The site on the hydrogenase maturation factor HypA from Neisseriales posed a mixed chemical problem. A strand edge offered backbone groups for hydrogen bonding, nonpolar side chains lay beside it, and nearby loops presented both aromatic rings and polar groups. A binder had to cover the greasy surfaces while replacing the water it displaced from the polar ones.

Target sequence: MHEFSLCQGIIKQVAKANHERLDNVAEVSIEVGKLAGVDVESLQFWFPVVAEKMNCTMLKLNLEQVDGLARCNQCGTSFNLLNLYDPCQNCGAFSDYVIEHGRELLVKSFSLNS

Starting minibinder, 68 residues: KKIYIIGKENEEAKSIQLEYLYKQLLKLKKQGIKITRKEFRRLFKNFFDDEEEFERTIEIYLELFFNQ

The two are predicted to dock like this:
């Protein structure tokens, strides 16, 4: 299950950025695109379990979801992309667009205690 | 409260996204919706910046999806 592995990766990214120290980290903030293929409920469920296993039980996860946005190559329209396979909302072009947002799986930042 | 910026993509992100797209397309195929090779390639291309990496990777997915 990749949500469990994802939690480990998030905490490792924080550790690497904080000189391999986790005991003073209060919160990590991440962005998860709605088109990223991640079950955010599962991710939020597993995070405290994984944090405990990695000896950072007090570490909190702050998760922000990012809407899908695509720009059609055929008509130039920008539209909300709900599914990776949806046609352009304006001209109906299938698969022929650039996804500008919604694929994020990003560790933004962390904060320390006190 | 002091905030320390990382701004770094998770290294598993691409593989998760490709698997997700593939599973979504399999669901459509099971429903009887036909996806052409050209459409399939276009959908996957959004996840690659490097053309050589794309061409290597897409052949595996095309074989799995179109060659039952």
């Amino acid at each position: 299950m990749h949500e469990f592995s994802l939690c480990q990766g998030i905490i490792k990214q924080v550790a690497k950025a904080n000189h391999e120290r986790l005991d003073n980290v209060a919160e990590v903030s991440i962005e998860v695109g709605k088109l990223a293929g991640v079950d955010v409920e599962s991710l939020q469920f597993w995070f405290p379990v994984v944090a405990e296993k990695m000896n950072c039980t007090m570490l909190k996860l702050n998760l922000e979801q990012v809407d899908g946005l695509a720009r059609c190559n055929q008509c130039g329209t920008s539209f909300n992309l709900l599914n990776l396979y949806d046609p352009c909302q304006n001209c109906g072009a299938f698969s022929d667009y650039v996804i500008e947002h919604g694929r994020e799986l990003l560790v933004k930042s962390f904060s320390l205690n006190s | 409260k002091k905030i320390y910026i990382i701004g770094k993509e998770n290294e598993e992100a691409k593989s998760i996204q490709l698997e997700y797209l593939y599973k979504q397309l399999l669901k459509l195929k099971k429903q009887g919706i036909k996806i052409t090779r050209k459409e399939f390639r276009r959908l996957f291309k959004n996840f690659f910046d490097d053309e050589e990496e794309f061409e290597r990777t897409i052949e595996i997915y095309l074989e799995l999806f179109f060659n039952q």

All structures and outcomes described here were model predictions, and none came from experiment. Residues belong to the binder unless marked as the target's. At the start, the binder's N-terminal segment paired with the strand at target L105 to F110, helix 1 stretched from the target's first helix to target Y85, and helix 2 lay along target F94 to R103. Each round mutated the parent, meaning the best design so far.

Round 1 made R42N in helix 2, where the arginine rested on target D96. Next to the parent, the variant was predicted to bind about equally well, and it was not kept. N42 hydrogen-bonded to target S95, apparently trading one loop contact for another of similar worth.

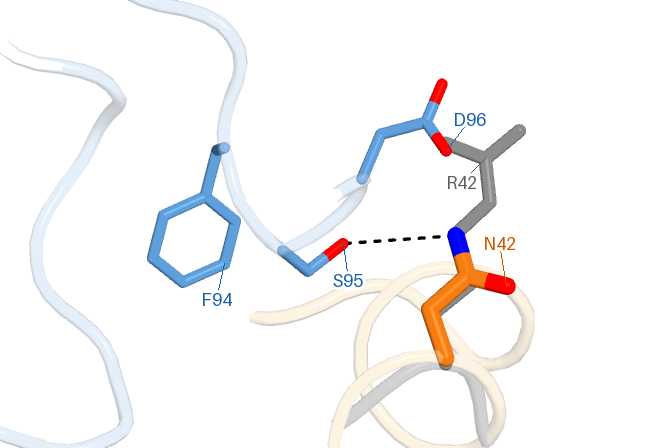
R42N near target F94, S95 and D96, with the old side chain gray, the new one orange and target residues blue. Here and below, any dashes link polar atoms that lie close in one sampled model; the discussion ignores those that don't recur across predictions.

Round 2 combined K1R and L28H. The terminal K1 had touched target S111, and L28 in helix 1 had leaned on target Y85. The variant lost predicted affinity and was discarded. R1 paired its backbone with target L112, while H28 bonded to the backbone of target Y85 and met target F94. Desolvating a histidine may have cost more than these contacts repaid, but neither mutation was tested alone.

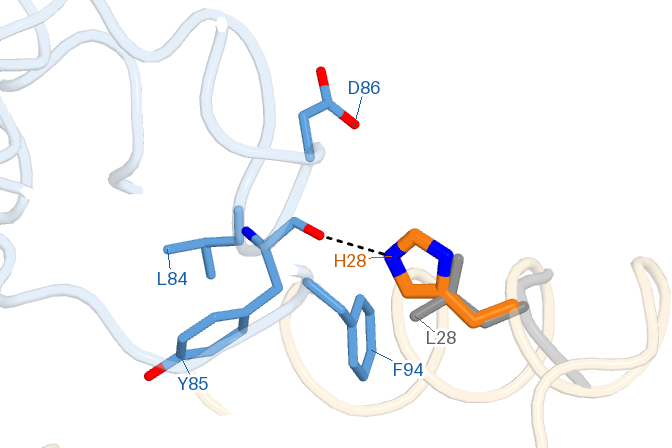
L28H near target Y85 and F94, with the old binder laid onto the new pose.

Round 3 made E9Q in the strand and Q17N in helix 1. E9 had contacted target L105, and Q17 had reached target A36 and the backbone of target R103. The variant was expected to bind more strongly than the parent, and replaced it. Q9 preserved the glutamate's contacts without its charge, and the shorter N17 hydrogen-bonded to the backbone of target A36. Either the lost charge or the repositioned amide could have helped.

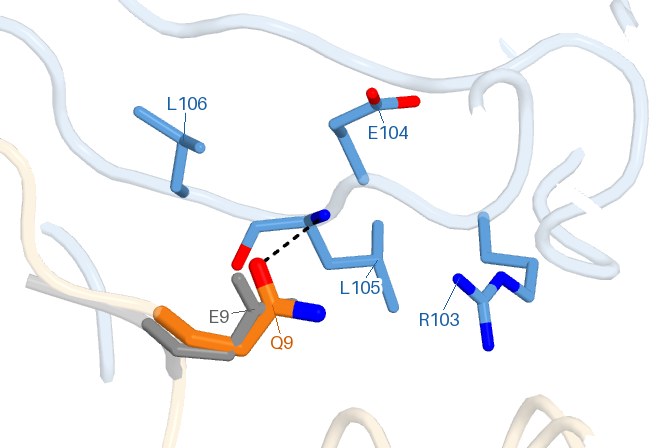
E9Q beside target R103, E104, L105 and L106.

Round 4 tried I16M and N17V in helix 1. I16 had sat against target H2, G37 and L105, and N17 had bonded to target A36. Modelled engagement faded sharply, so the parent stayed. M16 touched target H2 and L6, V17 offered no side-chain hydrogen bond, and Y20 slipped off target L35 and L84. The pair probably changed how the helix was seated.

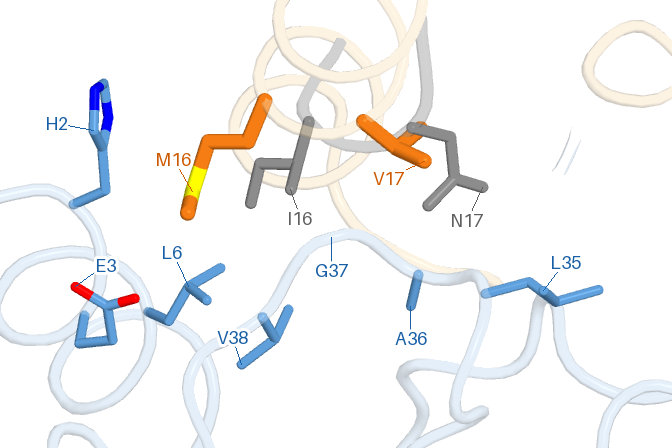
I16M and N17V among target H2, L6, A36 and G37.

Round 5 made Y20H in helix 1, where the tyrosine covered target L35, G37 and L84. With this mutation, recognition was predicted to deteriorate greatly, and it was rejected. H20 retained only target G37, and N17 lost its bond to target A36. The smaller, more polar ring seemed unable to span the two leucines.

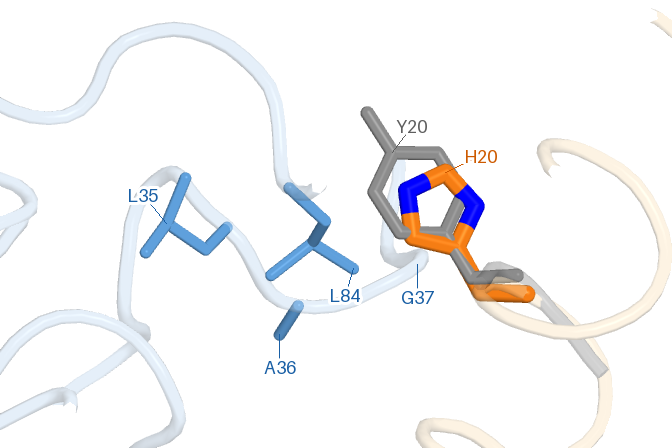
Y20H beside target L35, G37 and L84.

Round 6 paired K1R with I5F in the N-terminal loop. K1 had rested on target S111, while I5 only grazed target K108 and S109. This variant was one to drop, with far worse predicted binding. It could not be placed reliably on the target, so no contacts were available to explain the loss.

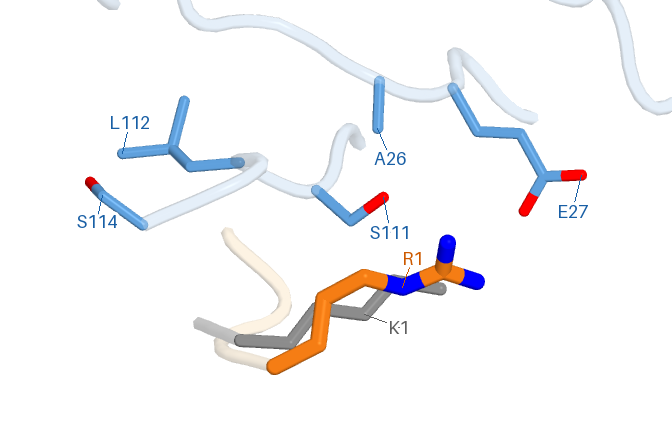
K1R near target E27, S111 and L112.

Round 7 made I16V, removing one carbon from the side chain facing target H2, G37 and L105. Compared with the parent, the variant was computed to bind better, and it became the new parent. V16 kept the same partners, while Q9 and N17 gained hydrogen bonds to the backbones of target L106 and R103, respectively. Less bulk may have let these polar groups settle closer.

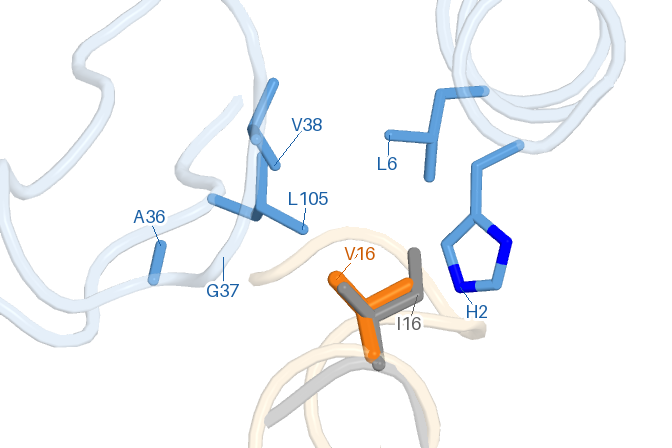
I16V among target H2, G37 and L105.

Round 8 combined N10E and V16L. N10, in the loop before helix 1, had bonded to target Q13 and paired its backbone with target L105, and V16 had touched target H2, G37 and L105. The variant lost much of its predicted affinity and was set aside. No trustworthy bound arrangement emerged, leaving the added charge and the added bulk both plausible causes.

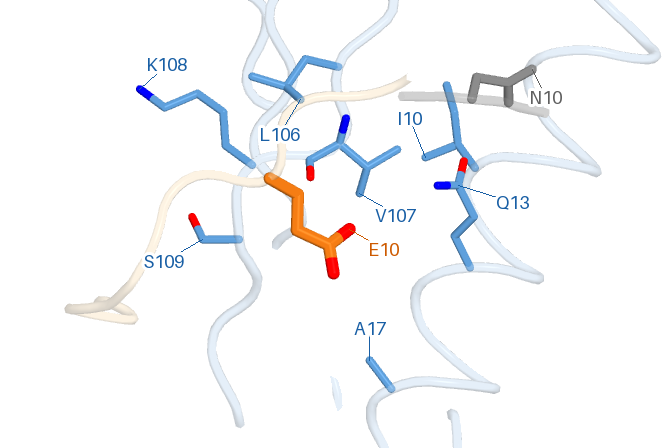
N10E near target I10, Q13 and V107, with the variant laid onto the parent's pose.

Round 9 made N10S and V16I, shortening the partner of target Q13 and restoring isoleucine against target H2, G37 and L105. Much weaker binding was expected, and the parent stood. S10 held no stable contact, I16 exchanged target G37 for target L6, and Q9 lost its bonds to target Q13 and L106. Undoing round 7 presumably explained part of the loss, and serine's short reach may have added to it.

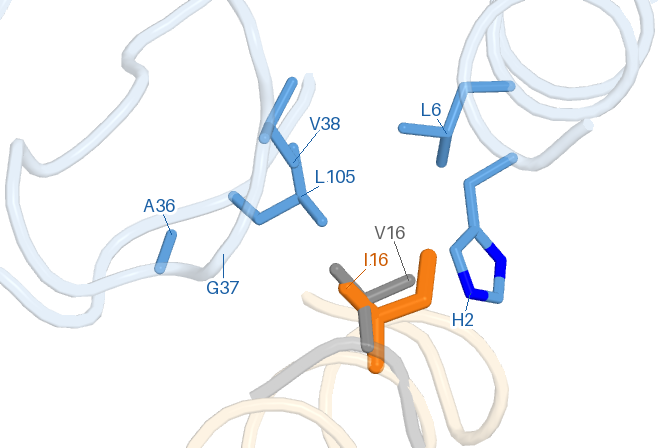
V16I among target H2, L6, G37 and L105.

Round 10 tried Y20F and Q24M in helix 1. Y20 had lain across target L35, G37 and L84, with Q24 against target Y85. Predicted engagement fell steeply, and neither mutation was kept. F20 retained the tyrosine's partners and M24 added target L84, but E12 lost its hydrogen bond to target S5. Local packing did not explain the result, though both mutations removed polar groups that may have mattered.

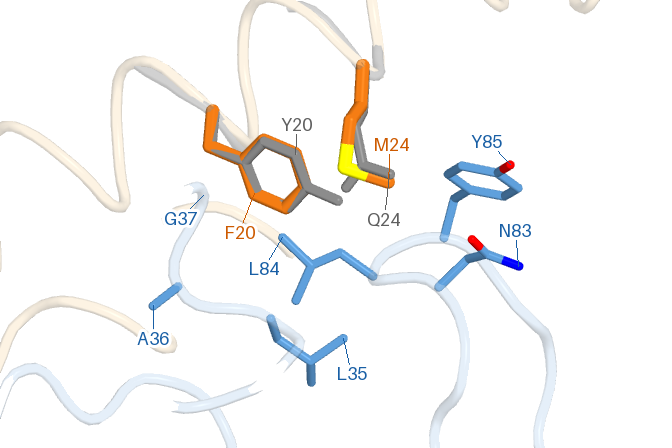
Y20F and Q24M near target L35, G37, L84 and Y85.

Round 11 combined I3K and L28W. I3, in the N-terminal loop, had brushed target S109 to S111, and L28 had met target Y85. With both made, recognition was predicted to deteriorate severely, so the parent remained. The complex was too uncertain to interpret, and neither the lysine's charge nor the tryptophan's size could be singled out.

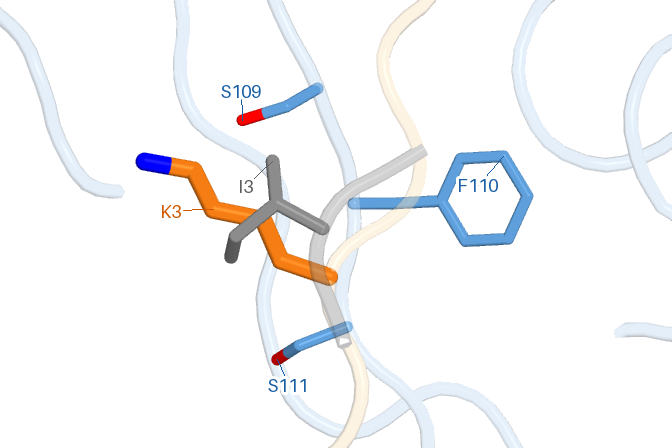
I3K beside target S109, F110 and S111.

Round 12 made I5F and V16M. I5 had skimmed target K108 and S109, while V16 fitted against target H2, G37 and L105. The variant was dropped, its modelled binding far worse. F5 settled on target S109, M16 kept only target H2, and I6 came away from target V14 and V107. As in round 4, methionine seemed a poor fit at position 16, although again it had a companion mutation.

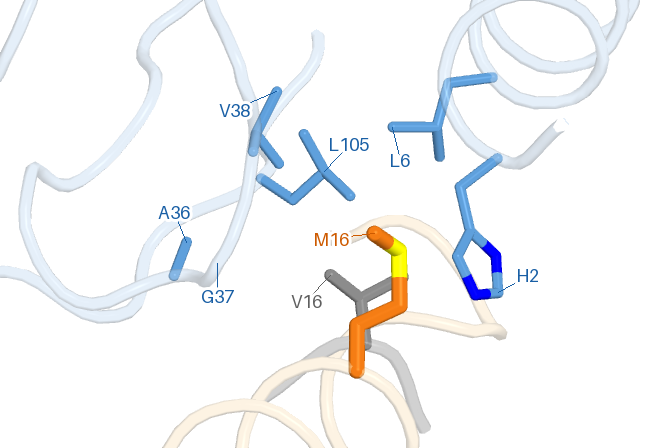
V16M among target H2, L6, G37 and L105.

Round 13 tested I5N alone, at the same light contact with target K108 and S109. Set beside the parent, the variant was predicted to bind about as well, and it was not adopted. N5 touched those residues just as faintly, suggesting that the isoleucine contributed little to the interface.

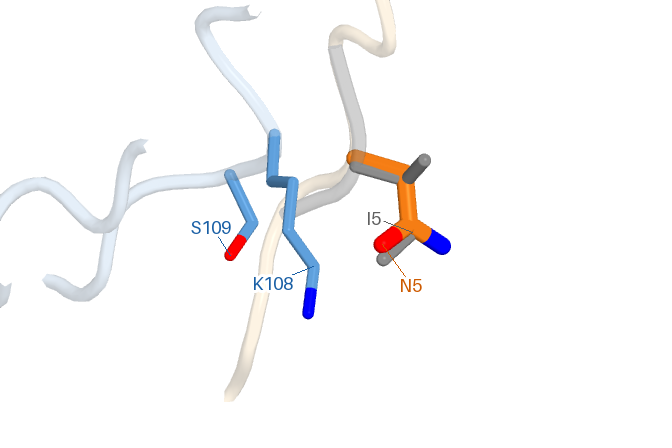
I5N beside target K108 and S109.

Round 14 made K1V at the N-terminus, which had no lasting target contact in this parent. The variant roughly kept its predicted affinity, and the parent was unchanged. V1 merely brushed target S111, as might be expected of a loosely held chain end.

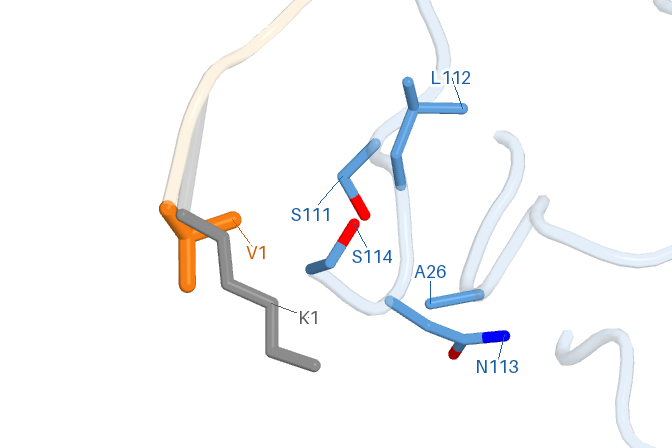
K1V near target A26, S111 and L112.

Round 15 tried L28M, where the leucine rested on target Y85. Binding was expected to be on a par with the parent, so leucine stayed. M28 reached both target Y85 and F94. A flexible nonpolar chain apparently fitted between these rings, but the extra contact brought no evident benefit.

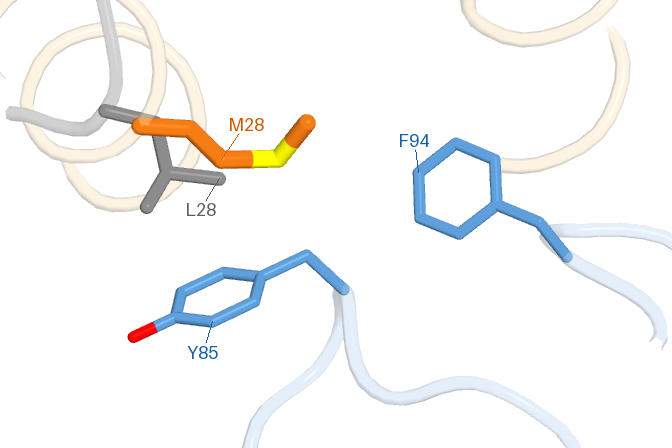
L28M beside target Y85 and F94.

Round 16 combined G7Y with L28M. G7, in the strand, had formed backbone hydrogen bonds with target V107 and K108, and L28 had touched target Y85. Computed engagement faded drastically, and the variant was rejected. No dependable complex was obtained. Because L28M alone had been neutral in this parent, G7Y was the likely cause, perhaps because a large ring could not fit where the strands paired.

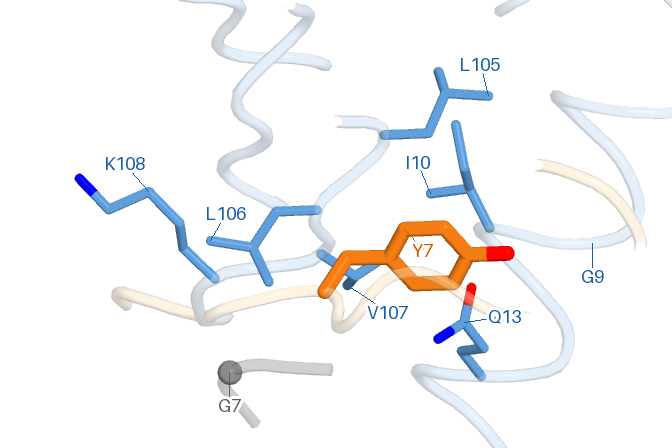
G7Y near target I10, Q13 and V107, with the variant laid onto the parent's pose.

Round 17 made E11P and R42N. E11, just before helix 1, had lightly touched target Q13, and R42 had lain against target S95 and D96. With these mutations, recognition was predicted to improve, and the variant became the parent. P11 still only grazed target Q13, N42 bonded to target S95, and N10 switched a hydrogen bond from target Q13 to the backbone of target L6. Proline may have stiffened the loop in a useful shape. The neutral result for R42N in round 1 supported that reading, but came from a different parent.

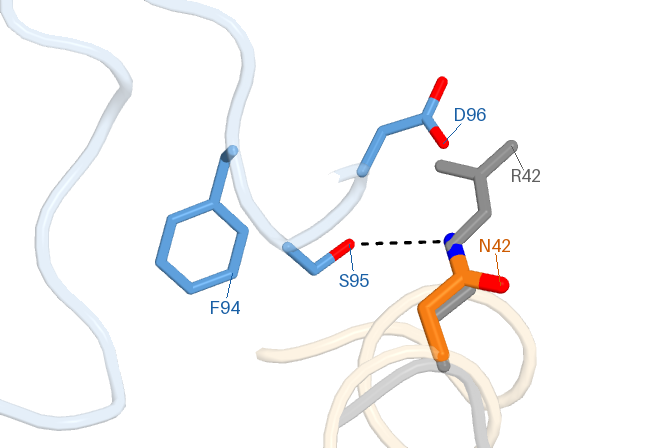
R42N near target F94, S95 and D96.

Round 18 made T57R in helix 3, where the threonine had no regular contact with the target. This was a variant to drop, predicted to bind far worse. R57 made no stable contact either, yet E12 lost its bond to target S5 and Q24 left target Y85. Direct contacts could not explain this, and an effect on the binder's own fold was only a possibility.

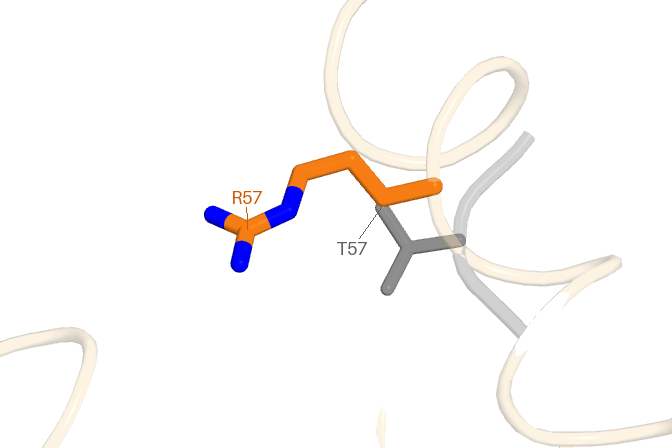
T57R, with no target residue close enough to be drawn.

Round 19 combined K8R and N17T. K8, in the strand, had paired its backbone with target V107, and N17 had bonded to the backbone of target A36. Next to the parent, the variant was predicted to bind far worse, and it was discarded. Both interactions survived, but R8 lay near the like charge of target K16, Q9 lost its bond to target L106, and V16 left target L105. Repulsion or the branched threonine may have disturbed the fit.

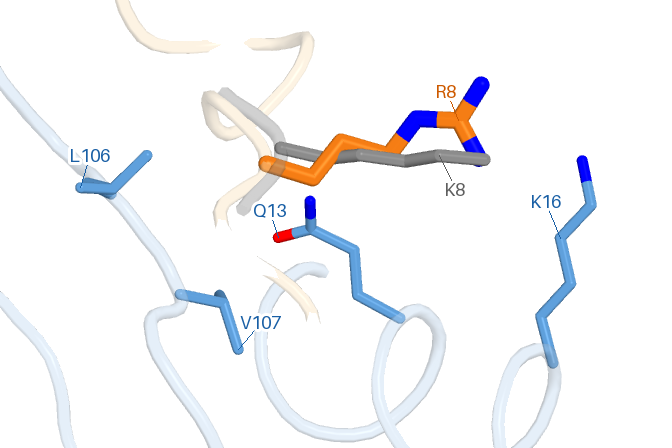
K8R near target Q13, K16 and V107.

The best design was the one from round 17, carrying E9Q, E11P, I16V, Q17N and R42N. It was predicted to bind far better than the starting design, and its interface was modelled with confidence.

Final sequence: KKIYIIGKQNPEAKSVNLEYLYKQLLKLKKQGIKITRKEFRNLFKNFFDDEEEFERTIEIYLELFFNQ

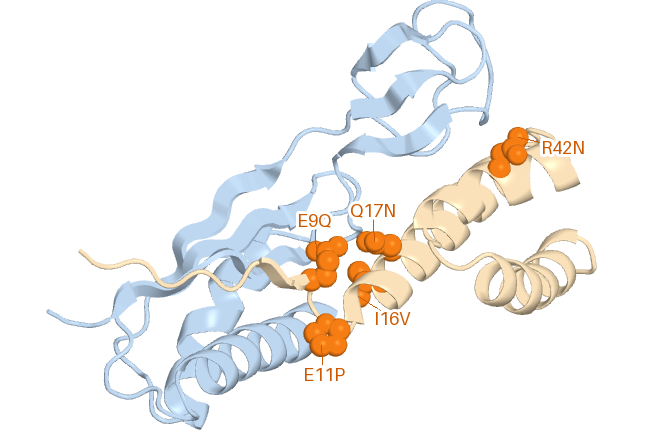
The whole final complex, with the target pale blue, the binder pale orange and the side chains that differ from the start as orange spheres.

Taken together, the predictions favored a binder that paired its backbone with target L105 to F110, using Y4 and residues 6 to 10. Y4 and I6 supplied nonpolar cover beside that strand, and glycine appeared to suit position 7. The preferred design had neutral amides at positions 9, 10 and 17, each hydrogen-bonding to the target's backbone, and proline at 11, although none of these choices was tested singly.

Along helix 1, the predictions favored a small branched valine at 16, against target H2 and L105, and tyrosine at 20, across target L35, G37 and L84. E12 and E19 bonded to target S5 and H2, while L21, Q24 and L28 covered target L84 and Y85, with methionine also tolerated at 28. In helix 2, N46 bonded to the backbones of target Y97 and I99, and F47 lay against target L84 and R103, though neither was varied. Position 42 accepted arginine or asparagine, and single mutations at 1 and 5 made little difference.

The predictions argued most directly against tyrosine at 7, histidine at 20 and arginine at 57, even though that position lay outside the interface. Side chains larger than valine at 16 were consistently disfavored, mostly in paired mutations, as were the pairs that replaced N10 or N17. Extra contacts alone did not earn better predicted binding, which seemed to depend on a close fit that preserved both the backbone hydrogen bonds and the nonpolar packing.